Our target is the catalytic domain of an L,D-transpeptidase-like protein from Pseudonocardia; enzymes of this family cross-link the peptidoglycan of bacterial cell walls. The binder is an antibody Fv, one heavy and one light variable domain.

Target sequence: MLIAPVAQAAPGAAGAAQPAGGSTSLVEGTPCTVTAKACVDLTSRQAWLITDGKVDGGPVPMMPGAPDQPTPVGTFHVQWKDPHHVNTLNQSMPWSVFFADGGVAFHEGSLQRYSAGCVHLTDADAQHYYETLQVGDEVQVH

Starting design, heavy then light: VH: QVQLVQSGAEVKKPGASVKVSCKASGYTFTDYYINWVRQAPGQGLEWMGLIDAEDGNTNYAQKLQGRVTMTTDTSTSTAYMELRSLRSDDTAVYYCAREKFPYGLGYWGQGTLVTVSS VL: DIQMTQSPSSLSASVGDRVTITCKASQNIHNFLGWYQQKPGKAPKRLIYSASRLDSGVPSRFSGSGSGTEFTLTISNLQPEDFATYYCQQLFKLPKTFGQGTKLEIK

A model of the two together, with the target as the first chain:
């Protein structure tokens, strides 16, 4: 009996993740490697900014996606930015830094409730991330 | 399996109202958004609006603002779209569709024909 | 509102052909674009999400490409069941506008 397993419609946070780098040193105090410019730890709900392999901002608190709409794990790169983004649910996403397919971004949002996959930060931290990260910068999510 | 089953066809006169229902099954109703889309005979698709099944928040197409109301009944997993002050150019097939934000409309109801004629 | 313009408005093709339908947005929508197929008398069916991602159960002869303002749906090895009207939809800003549609007729 052949079982048809093709129904993998998890269109949520299925960004185009790349494998982690090879034998690369970890950035002290984070789960991320030295090539990261931003680091997210979903378990501790913390994020860091990294410059030249060293933490230069963080840890800061963050809130990721719910278990049924998880923030994708892997290595990503900043795709585009918008300080005044409004999504198609008419929700404001201040200081958006998009890094994964499906509209997954760092932005200002609640730290008390799960997101739909984005990485919520406080207003000050979201602004700082927006001002620091550039298109092409590596984002690692663990 | 996800299903959206809509109420039957309706014939209305200009100035009347219509309320189309959309019964959802096969998933947790409050976890998704319901969009409404209409299609006039021989024409393309027109987005009308959406409702968050969890909190009832809505967003309507501006051209319909003031004439449309979208609601849900979570106890029956049913979405409703009411269009008031009907005109002949409101004749269309009305669809409900489930959205997994932000990926668009993955599951559609069968459509409800609403005919507005004098 | 973001306008979505499809071309061509209609085309005829033979079984086995490769056809291309384009969709242009009036402003940058990044990859927030879906493609839908609609057969006469039926509800639309999503084919592609996020500009290039194939929906579950959609044959691999369908593919989507593009980002920003210009997008393409390609159907390779056209089959009789591919006779339909095709719509793009932008999902970047409200209202979530559709293209006007492209009717594909099989010779």
């Amino acid at each position: 009996m052949l079982i048809a397993p093709v129904a993998q419609a998890a269109p949520g946070a299925a960004g185009a993740a790349q494998p982690a780098g090879g034998s690369t040193s970890l950035v002290e105090g984070t789960p991320c490697t030295v090539t990261a410019k931003a680091c997210v730890d979903l378990t501790s709900r913390q994020a860091w900014l990294i410059t030249d392999g060293k933490v230069d901002g963080g840890p800061v608190p963050m809130m990721p996606g719910a278990p049924d709409q998880p923030t994708p794990v892997g290595t990503f790169h900043v795709q585009w930015k918008d300080p005044h983004h409004v999504n198609t649910l008419n929700q404001s996403m201040p200081w958006s830094v998009f890094f994964a397919d499906g509209g997954v971004a760092f932005h200002e949002g609640s730290l008390q409730r799960y997101s739909a996959g984005c990485v919520h930060l406080t207003d000050a931290d979201a602004q700082h991330y927006y001002e620091t990260l550039q298109v092409g910068d590596e984002v690692q999510v663990h | 399996q996800v299903q959206l089953v809509q109420s039957g066809a309706e014939v209305k006169k200009p100035g009347a109202s219509v309320k189309v229902s959309c019964k959802a099954s096969g998933y947790t109703f409050t976890d998704y958004y319901i969009n409404w889309v209409r299609q006039a005979p021989g024409q393309g698709l027109e987005w009308m609006g959406l409702i968050d099944a969890e909190d009832g928040n809505t967003n309507y197409a501006q051209k319909l603002q003031g004439r449309v109301t979208m609601t849900t009944d979570t106890s029956t997993s049913t979405a409703y779209m009411e269009l008031r002050s009907l005109r002949s150019d409101d004749t269309a097939v009305y669809y409900c569709a489930r959205e997994k934000f932000p990926y668009g409309l993955g599951y559609w109801g069968q459509g409800t024909l609403v005919t507005v004629s004098s | 509102d973001i306008q979505m313009t499809q071309s061509p408005s209609s085309l005829s093709a033979s079984v086995g052909d490769r056809v291309t339908i384009t969709c242009k947005a009036s402003q940058n929508i990044h990859n927030f674009l879906g493609w839908y197929q609609q057969k006469p008398g039926k509800a639309p069916k999503r084919l592609i999400y996020s500009a290039s991602r194939l929906d579950s159960g959609v044959p691999s002869r369908f593919s989507g490409s593009g980002s920003g303002t210009e997008f393409t749906l390609t159907i390779s090895n056209l089959q009789p069941e591919d006779f339909a009207t095709y719509y793009c939809q932008q999902l970047f800003k409200l209202p979530k506008t559709f293209g006007q549609g492209t009717k594909l007729e099989i010779k």

Binder residues carry the prefix H: or L: for their chain, and target residues carry none. Numbering runs sequentially along each chain, not by an antibody scheme. Nobody has measured binding here: every structure and every effect described below comes from a prediction model.

The starting design sits across several target loops and neighbouring strands. In the heavy chain, H:Y33 and H:L50 rest on L89, and H:F101 covers N87, T88 and L89. H:K100 lies against Q69, while H:P102 and H:Y103 meet G102. H:D31 is close to D68, an unfavourable pairing of two negative charges. In the light chain, L:H30, L:F32 and L:F92 gather around W80, with L:F32 also touching G103 and L:F92 touching H85. L:R53 forms a salt bridge with D101, and L:L94 and L:K96 contact T88. This design is the first reference; each mutant is compared with the reference of the moment and replaces it only if predicted binding is stronger.

## Mutant 1: H:D31Q, H:E99K, L:R53M

The first mutant combines H:D31Q, H:E99K and L:R53M. Predicted binding is much weaker, and the starting design stays the reference. The model no longer places the binder with confidence, so there are no new contacts to read. H:D31Q does remove the like charge near D68, and H:E99 had no steady contact to lose. L:R53M, however, gives up the salt bridge to D101, since methionine has no charge; that probably contributes, though the three substitutions are not separated.

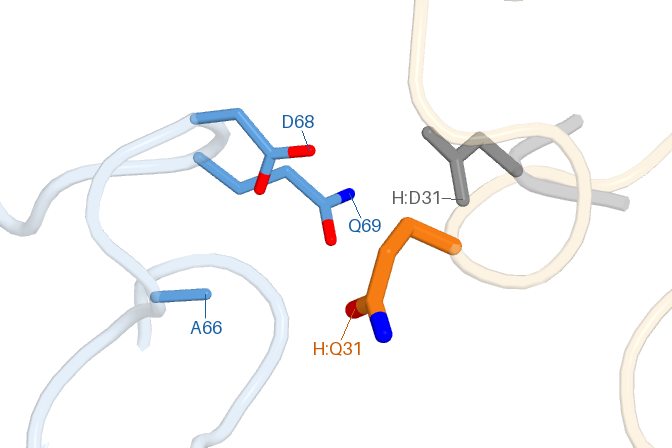
Close-up of H:D31Q near target residues A66, D68 and Q69, with the old side chain in gray, the new one in orange and the target's residues in blue. Dashes in these pictures mark polar contacts in a single prediction; some don't hold up in repeat predictions, and the text doesn't count them.

## Mutant 2: H:Y103I, L:F32S, L:L91F

Next come H:Y103I, L:F32S and L:L91F, and predicted binding is again much weaker. The reference is unchanged. Before the substitutions, H:Y103 lies on G102, L:F32 contacts W80 and G103, and L:L91 only grazes T88. Afterwards the model finds no placement it trusts. Serine is small and polar, so L:F32S likely forfeits aromatic contact with W80, but the other two substitutions may share the blame.

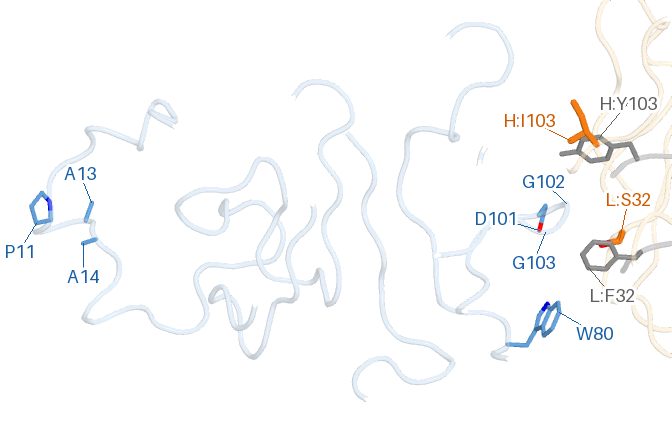
Close-up of H:Y103I and L:F32S near target residues W80, D101, G102 and G103.

## Mutant 3: H:Y103F, L:S52R, L:L91D

This mutant carries H:Y103F, L:S52R and L:L91D. Predicted binding is much stronger, and it becomes the new reference. H:F103 keeps the contact with G102 without tyrosine's hydroxyl. L:R52, where serine had no steady contact, forms a salt bridge with D101, and L:D91 hydrogen-bonds to T88. The binder also shifts: H:F101 leaves N87 and L89 for Q69 and P70, and H:E99 now rests on L89. New polar partners for D101 and T88 plausibly help, but the gain belongs to the set.

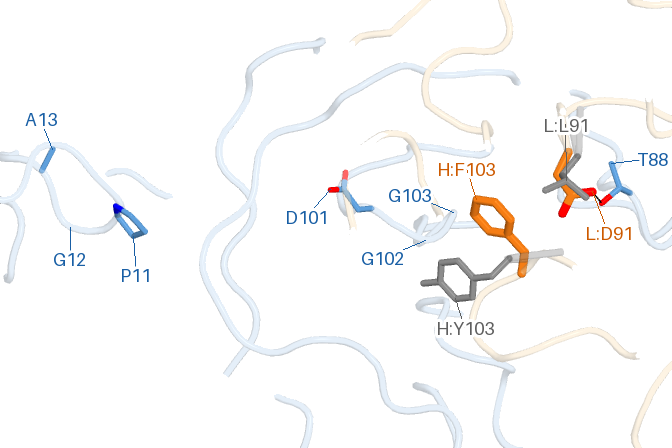
Close-up of H:Y103F and L:L91D near target residues T88, D101, G102 and G103.

## Mutant 4: H:Y32F, H:Y33L, L:F92W

Here the substitutions are H:Y32F, H:Y33L and L:F92W. Predicted binding is much weaker, so the reference stands. In it, H:Y32 lightly touches D68 and Q69, H:Y33 rests on L89, and L:F92 sits against W80 and H85. The mutant has no dependable predicted placement. Tryptophan is still aromatic but bulkier than phenylalanine, so it may fit poorly beside W80 and H85; nothing here isolates it from the two heavy-chain changes.

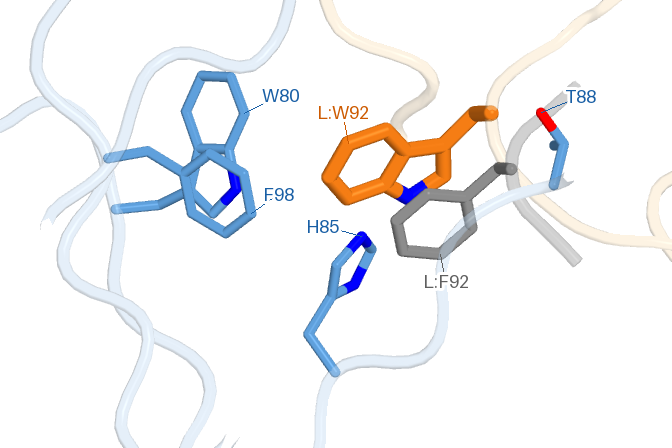
Close-up of L:F92W near target residues W80, H85, T88 and F98.

## Mutant 5: H:Y33R, H:L50P, L:K96R

With H:Y33R, H:L50P and L:K96R, predicted binding is weaker, and the reference is kept. The mutant does gain hydrogen bonds: H:R33 reaches the backbone of L89 while still resting on that residue, and L:R96 bonds to T88. Against this, H:P50 loses leucine's light touch on T88 and L89, L:D91 loses its hydrogen bond to T88, H:F101 leaves P70, and H:F103 trades G102 for L89. The new polar contacts apparently do not repay what is lost around them.

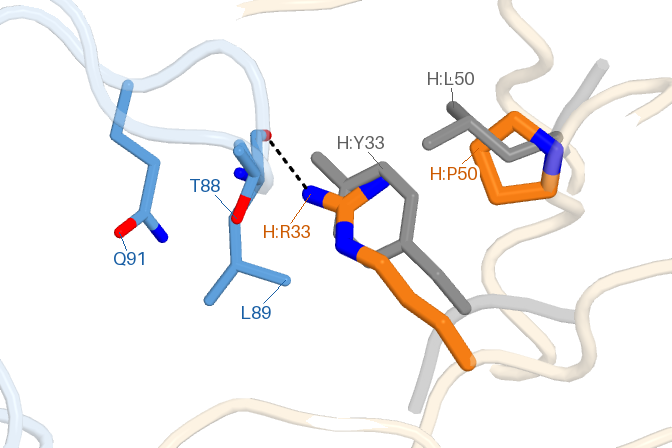
Close-up of H:Y33R and H:L50P near target residues T88, L89 and Q91.

## Mutant 6: H:E99D, H:F101L, L:H30R

Now H:E99D, H:F101L and L:H30R are made together. Predicted binding is weaker, and the reference does not change. H:D99 still contacts L89 and L:R30 still contacts W80. H:L101, though, moves from Q69 and P70 to N87 and L89 as the whole binder shifts. H:Y33 gains a hydrogen bond to Q91, while H:F103 leaves G102, L:F32 leaves F98 and L:S50 loses its bond to the backbone of G102. Leucine lacks phenylalanine's aromatic ring, which may loosen the hold on Q69 and P70.

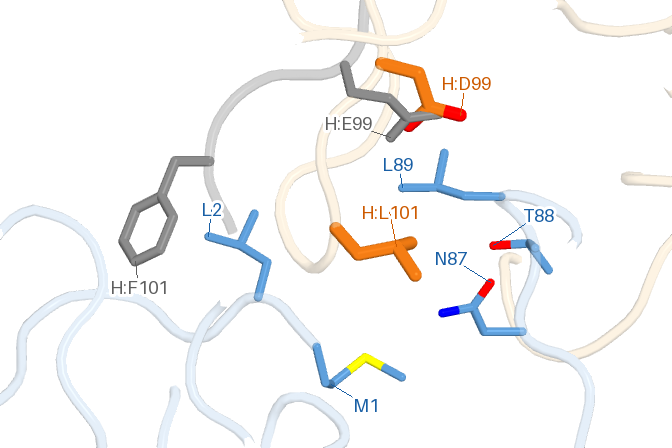
Close-up of H:F101L and H:E99D near target residues N87, T88 and L89, with the old binder laid onto the new pose.

## Mutant 7: H:E99I, H:F101L, L:H30R

This mutant repeats H:F101L and L:H30R but pairs them with H:E99I. Predicted binding is much weaker than the reference, which remains in place. This time the model settles on no reliable placement. Because only position H:99 differs from the previous mutant, the comparison is informative: alongside the same two partners, isoleucine fares worse than aspartate. A charged side chain seems to suit this position better than a greasy one, even though the reference residue rests on L89.

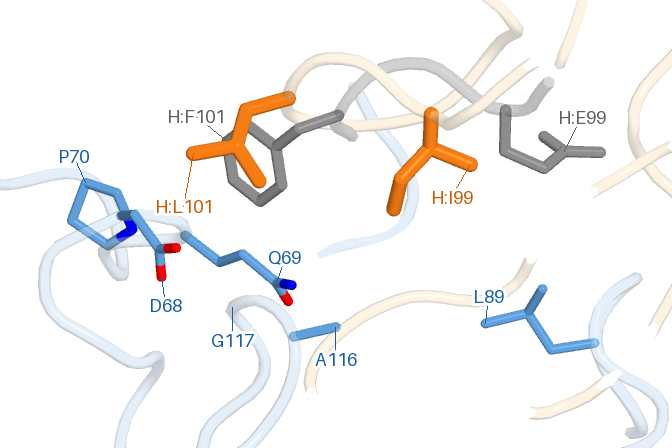
Close-up of H:F101L and H:E99I near target residues D68, Q69, P70 and L89.

## Mutant 8: H:F101M, L:N31I, L:R53E

The next set is H:F101M, L:N31I and L:R53E. Predicted binding is much weaker, leaving the reference as it was, and the predicted placement is unreliable. Two of the substitutions concern D101. In the reference, L:N31 hydrogen-bonds to it and L:R53 lies against it; isoleucine cannot hydrogen-bond through its side chain, and glutamate brings a negative charge towards a negative residue. Both probably hurt, while H:F101M also replaces the ring facing Q69 and P70.

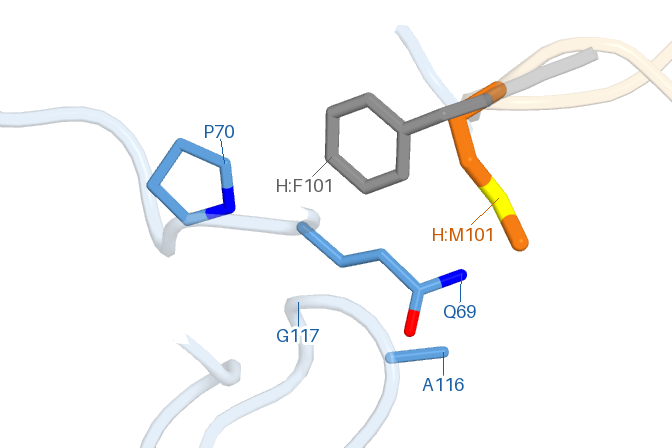
Close-up of H:F101M near target residues Q69, P70, A116 and G117, with the mutant laid onto the earlier design's pose.

## Mutant 9: L:S50N, L:F92Y, L:L94F

Three light-chain substitutions follow: L:S50N, L:F92Y and L:L94F. Predicted binding is much weaker, and the reference holds. There, L:S50 touches D101 and hydrogen-bonds to the backbone of G102, L:F92 rests on W80 and H85, and L:L94 covers T88. All three replacements are larger than the originals, so crowding is a reasonable suspicion. Without a trustworthy placement, it remains only that.

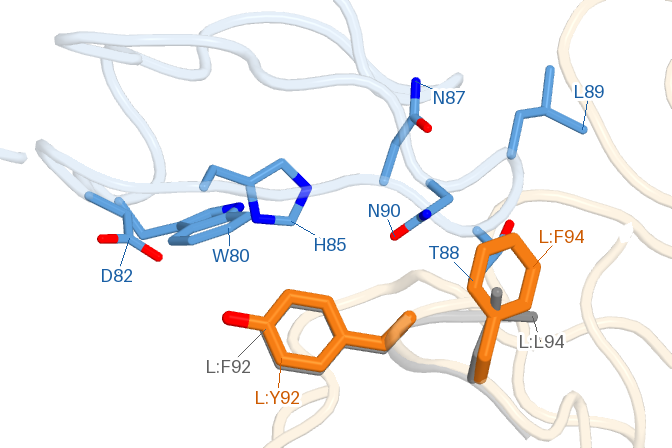
Close-up of L:F92Y and L:L94F near target residues W80, H85, T88 and N90, with the mutant laid onto the earlier design's pose.

## Mutant 10: H:F101V, L:F32V, L:R53F

This mutant has H:F101V, L:F32V and L:R53F. Predicted binding is much weaker, and the reference carries on. Valine replaces two aromatic residues, one against Q69 and P70, the other against W80, F98 and G103. Phenylalanine at L:53 removes the positive charge beside D101. The model offers no firm placement, which is consistent with losing aromatic surface and charge together, but the shares cannot be divided.

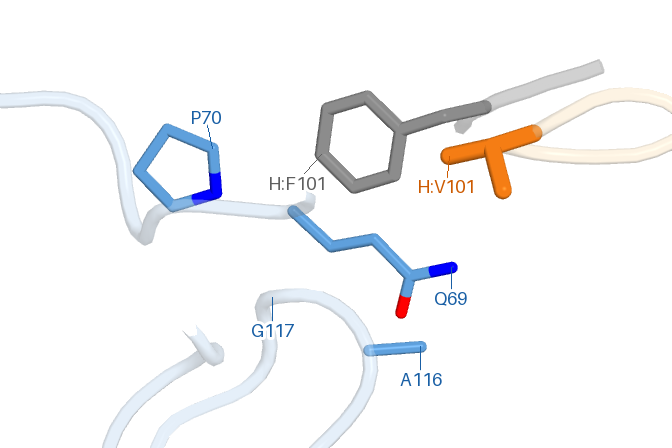
Close-up of H:F101V near target residues Q69, P70, A116 and G117.

## Mutant 11: H:F101Y, L:F32Y

Both substitutions here, H:F101Y and L:F32Y, turn phenylalanine into tyrosine. Predicted binding is much weaker; the reference stays. The aromatic rings survive, yet the model cannot place the binder confidently. What each position gains is a polar hydroxyl, at H:101 beside Q69 and P70 and at L:32 beside W80, F98 and G103. One or both sites probably have no good place for it.

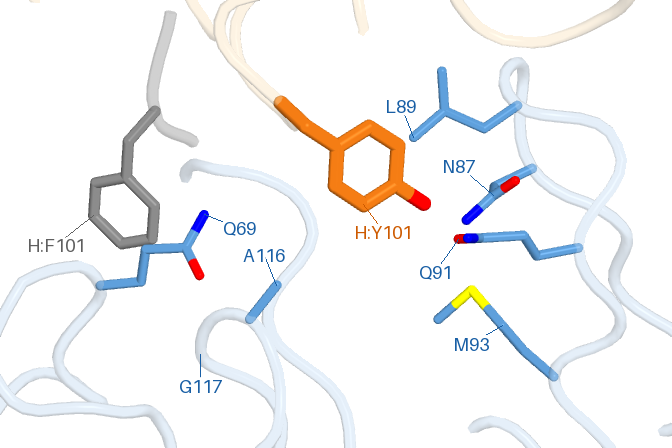
Close-up of H:F101Y near target residues Q69, N87, L89 and Q91, with the mutant laid onto the earlier design's pose.

## Mutant 12: H:F103Y, L:D91L

H:F103Y and L:D91L restore the starting residues at two positions while L:R52 remains. Predicted binding is much weaker, and the reference is retained. H:Y103 still meets G102, but L:L91 only brushes T88, without aspartate's hydrogen bond. The binder shifts, H:F101 returns to N87 and L89, and H:E99 lets go of L89. So L:S52R alone does not account for the earlier gain: H:F103, L:D91 or both are needed.

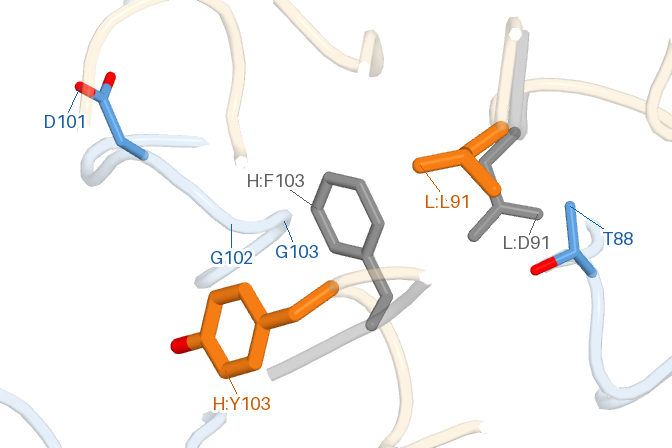
Close-up of H:F103Y and L:D91L near target residues T88, D101, G102 and G103.

## Mutant 13: H:Y33F, L:K96P

This pair is H:Y33F and L:K96P. Predicted binding is stronger, and the mutant becomes the new reference. H:F33 stays on L89 and adds contact with Q91; dropping the hydroxyl makes the side chain less polar, which plausibly suits L89. L:P96 gives up lysine's faint touch on T88 and has no steady contact of its own. The contacts do not show whether it helps.

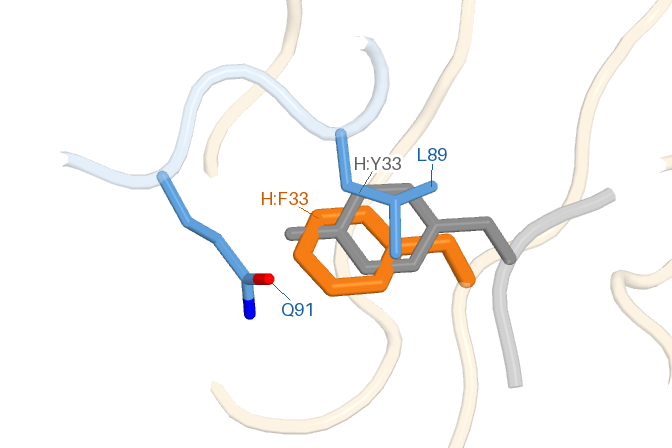
Close-up of H:Y33F near target residues L89 and Q91.

## Mutant 14: H:Y32S, H:F103L, L:L94Y

H:Y32S, H:F103L and L:L94Y make up this mutant. Predicted binding is weaker, so the reference persists. Some contacts grow: L:Y94 keeps T88 and N90 and adds a backbone-to-backbone hydrogen bond with N87, H:N59 bonds to N90, and L:P96 reaches T88. But H:S32 loses the light touch on D68 and Q69, L:D91 loses T88, and L:R53 leaves D101. H:L103 still meets G102. Losing polar contacts at T88 and D101 may outweigh the additions.

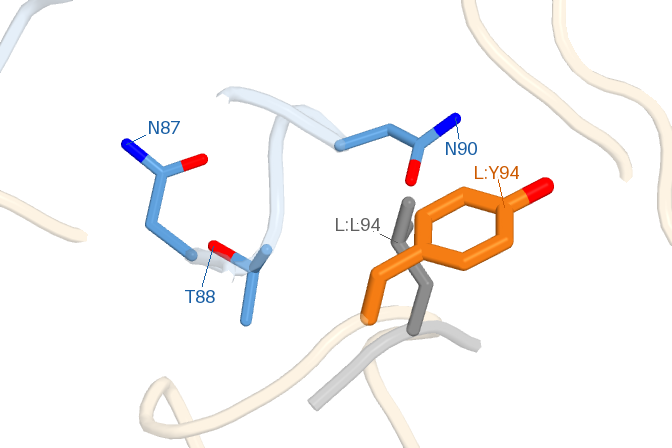
Close-up of L:L94Y near target residues N87, T88 and N90, with the old binder laid onto the new pose.

## Mutant 15: H:F101E, L:D91L

The substitutions are H:F101E and L:D91L. Predicted binding is much weaker, and the reference is untouched. H:E101 keeps Q69 but loses P70, where a charged side chain is a poor substitute for an aromatic one. L:L91 again gives up the hydrogen bond to T88. H:F103 gains N87 and L:P96 gains T88, evidently without making up the difference.

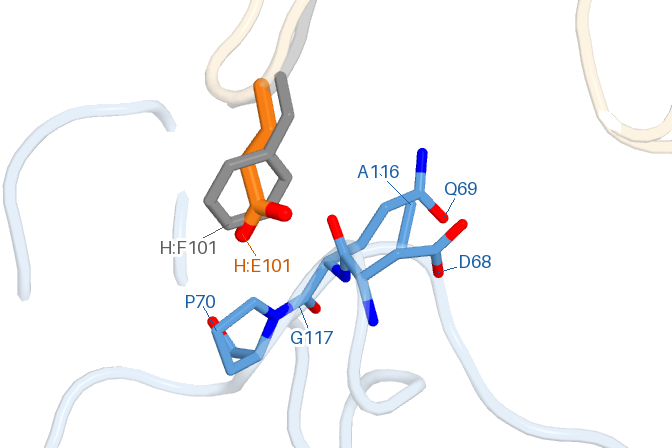
Close-up of H:F101E near target residues D68, Q69 and P70.

## Mutant 16: H:F33Q, L:R53K, L:L94N

Here H:F33Q, L:R53K and L:L94N are combined. Predicted binding is much weaker, and the reference survives. Yet hydrogen bonds increase: L:N94 bonds to N90 and to the backbone of T88, and H:Y32 bonds to D68. Meanwhile H:Q33 loses Q91, and L:K53 touches D101 without the arginine's salt bridge. Putting polar side chains where phenylalanine and leucine sat is a likely cost, which the added bonds do not cover.

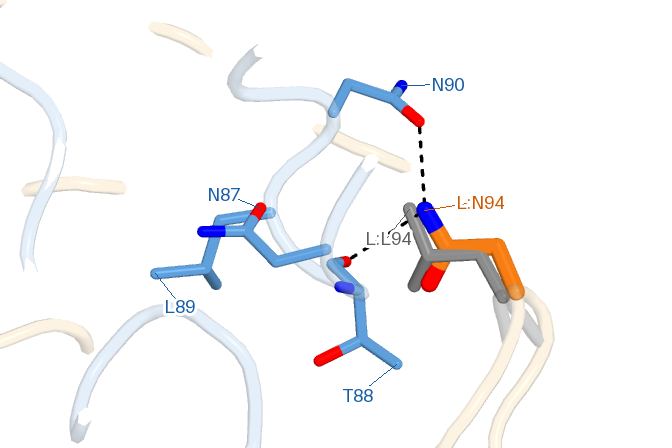
Close-up of L:L94N near target residues N87, T88, L89 and N90, with the old binder laid onto the new pose.

## Mutant 17: H:F33P, H:E99K, L:R53H

This mutant brings H:F33P, H:E99K and L:R53H. Predicted binding is stronger, and it takes over as the reference. H:P33 and H:K99 both still rest on L89, though contact with Q91 goes. L:H53 swaps the salt bridge with D101 for a hydrogen bond, keeping a polar partner there. H:Y32 now bonds to Q69 and rests on it, and L:P96 touches T88. Which substitution drives the gain is not resolved.

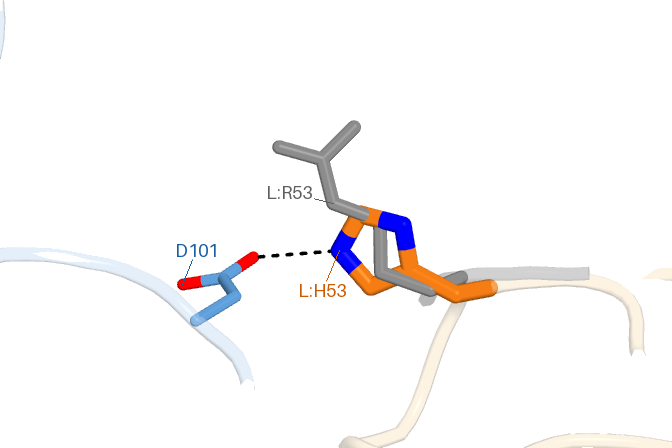
Close-up of L:R53H near target residue D101.

## The final design

Mutant 17 is the best design overall, with much stronger predicted binding than the starting design and a confidently predicted interface. It differs from the start by H:Y33P, H:E99K, H:Y103F, L:S52R, L:R53H, L:L91D and L:K96P.

Final design, heavy then light: VH: QVQLVQSGAEVKKPGASVKVSCKASGYTFTDYPINWVRQAPGQGLEWMGLIDAEDGNTNYAQKLQGRVTMTTDTSTSTAYMELRSLRSDDTAVYYCARKKFPFGLGYWGQGTLVTVSS VL: DIQMTQSPSSLSASVGDRVTITCKASQNIHNFLGWYQQKPGKAPKRLIYSARHLDSGVPSRFSGSGSGTEFTLTISNLQPEDFATYYCQQDFKLPPTFGQGTKLEIK

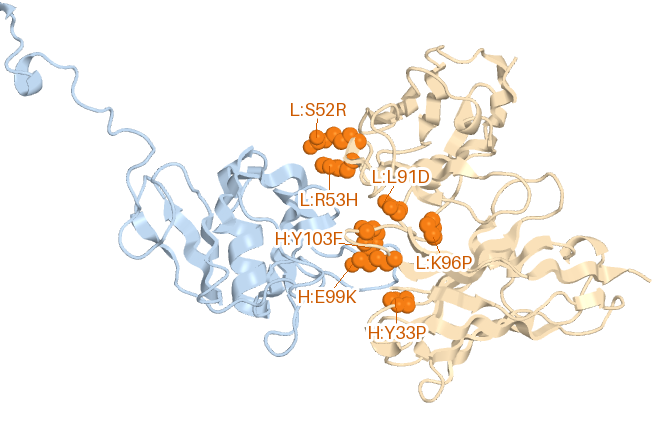
The whole final complex, with the target in pale blue, the binder in pale orange and the side chains that differ from the start as orange spheres.

## What this target asks of a binder

The predictions favor aromatic side chains at a few fixed places. L:F32 and L:F92 cover the patch formed by W80, H85, F98 and G103, and every replacement tried, even tyrosine, appears in a much weaker mutant. H:F101, against Q69 and P70, follows the same pattern with leucine, methionine, valine, tyrosine and glutamate. At H:103, near G102, phenylalanine is favored over tyrosine, isoleucine and leucine. These substitutions always came in company, so the patterns are suggestive, not proven.

D101 wants polar or positively charged partners. L:R52 supplies a salt bridge, L:N31 and L:H53 supply hydrogen bonds, and L:S50 bonds to the backbone of neighbouring G102. At L:53, methionine, phenylalanine and glutamate are best avoided; lysine also did poorly, though beside other changes.

Around T88 to N90, the favored set is L:D91, L:L94 and L:P96. In the final design L:D91 bonds to T88 through its backbone, so its side chain's role is uncertain. For L89, proline or phenylalanine at H:33 looks better than glutamine or arginine, and H:99 seems to prefer a charged residue to isoleucine. H:E54, never varied, pairs with R113 in the final design and is worth keeping.

The broadest caution is that extra hydrogen bonds do not guarantee a better prediction. Several mutants gained them and still fell behind, so the predictions favor protecting the aromatic contacts and the partners of D101 first, and adding polar contacts only where those stay intact.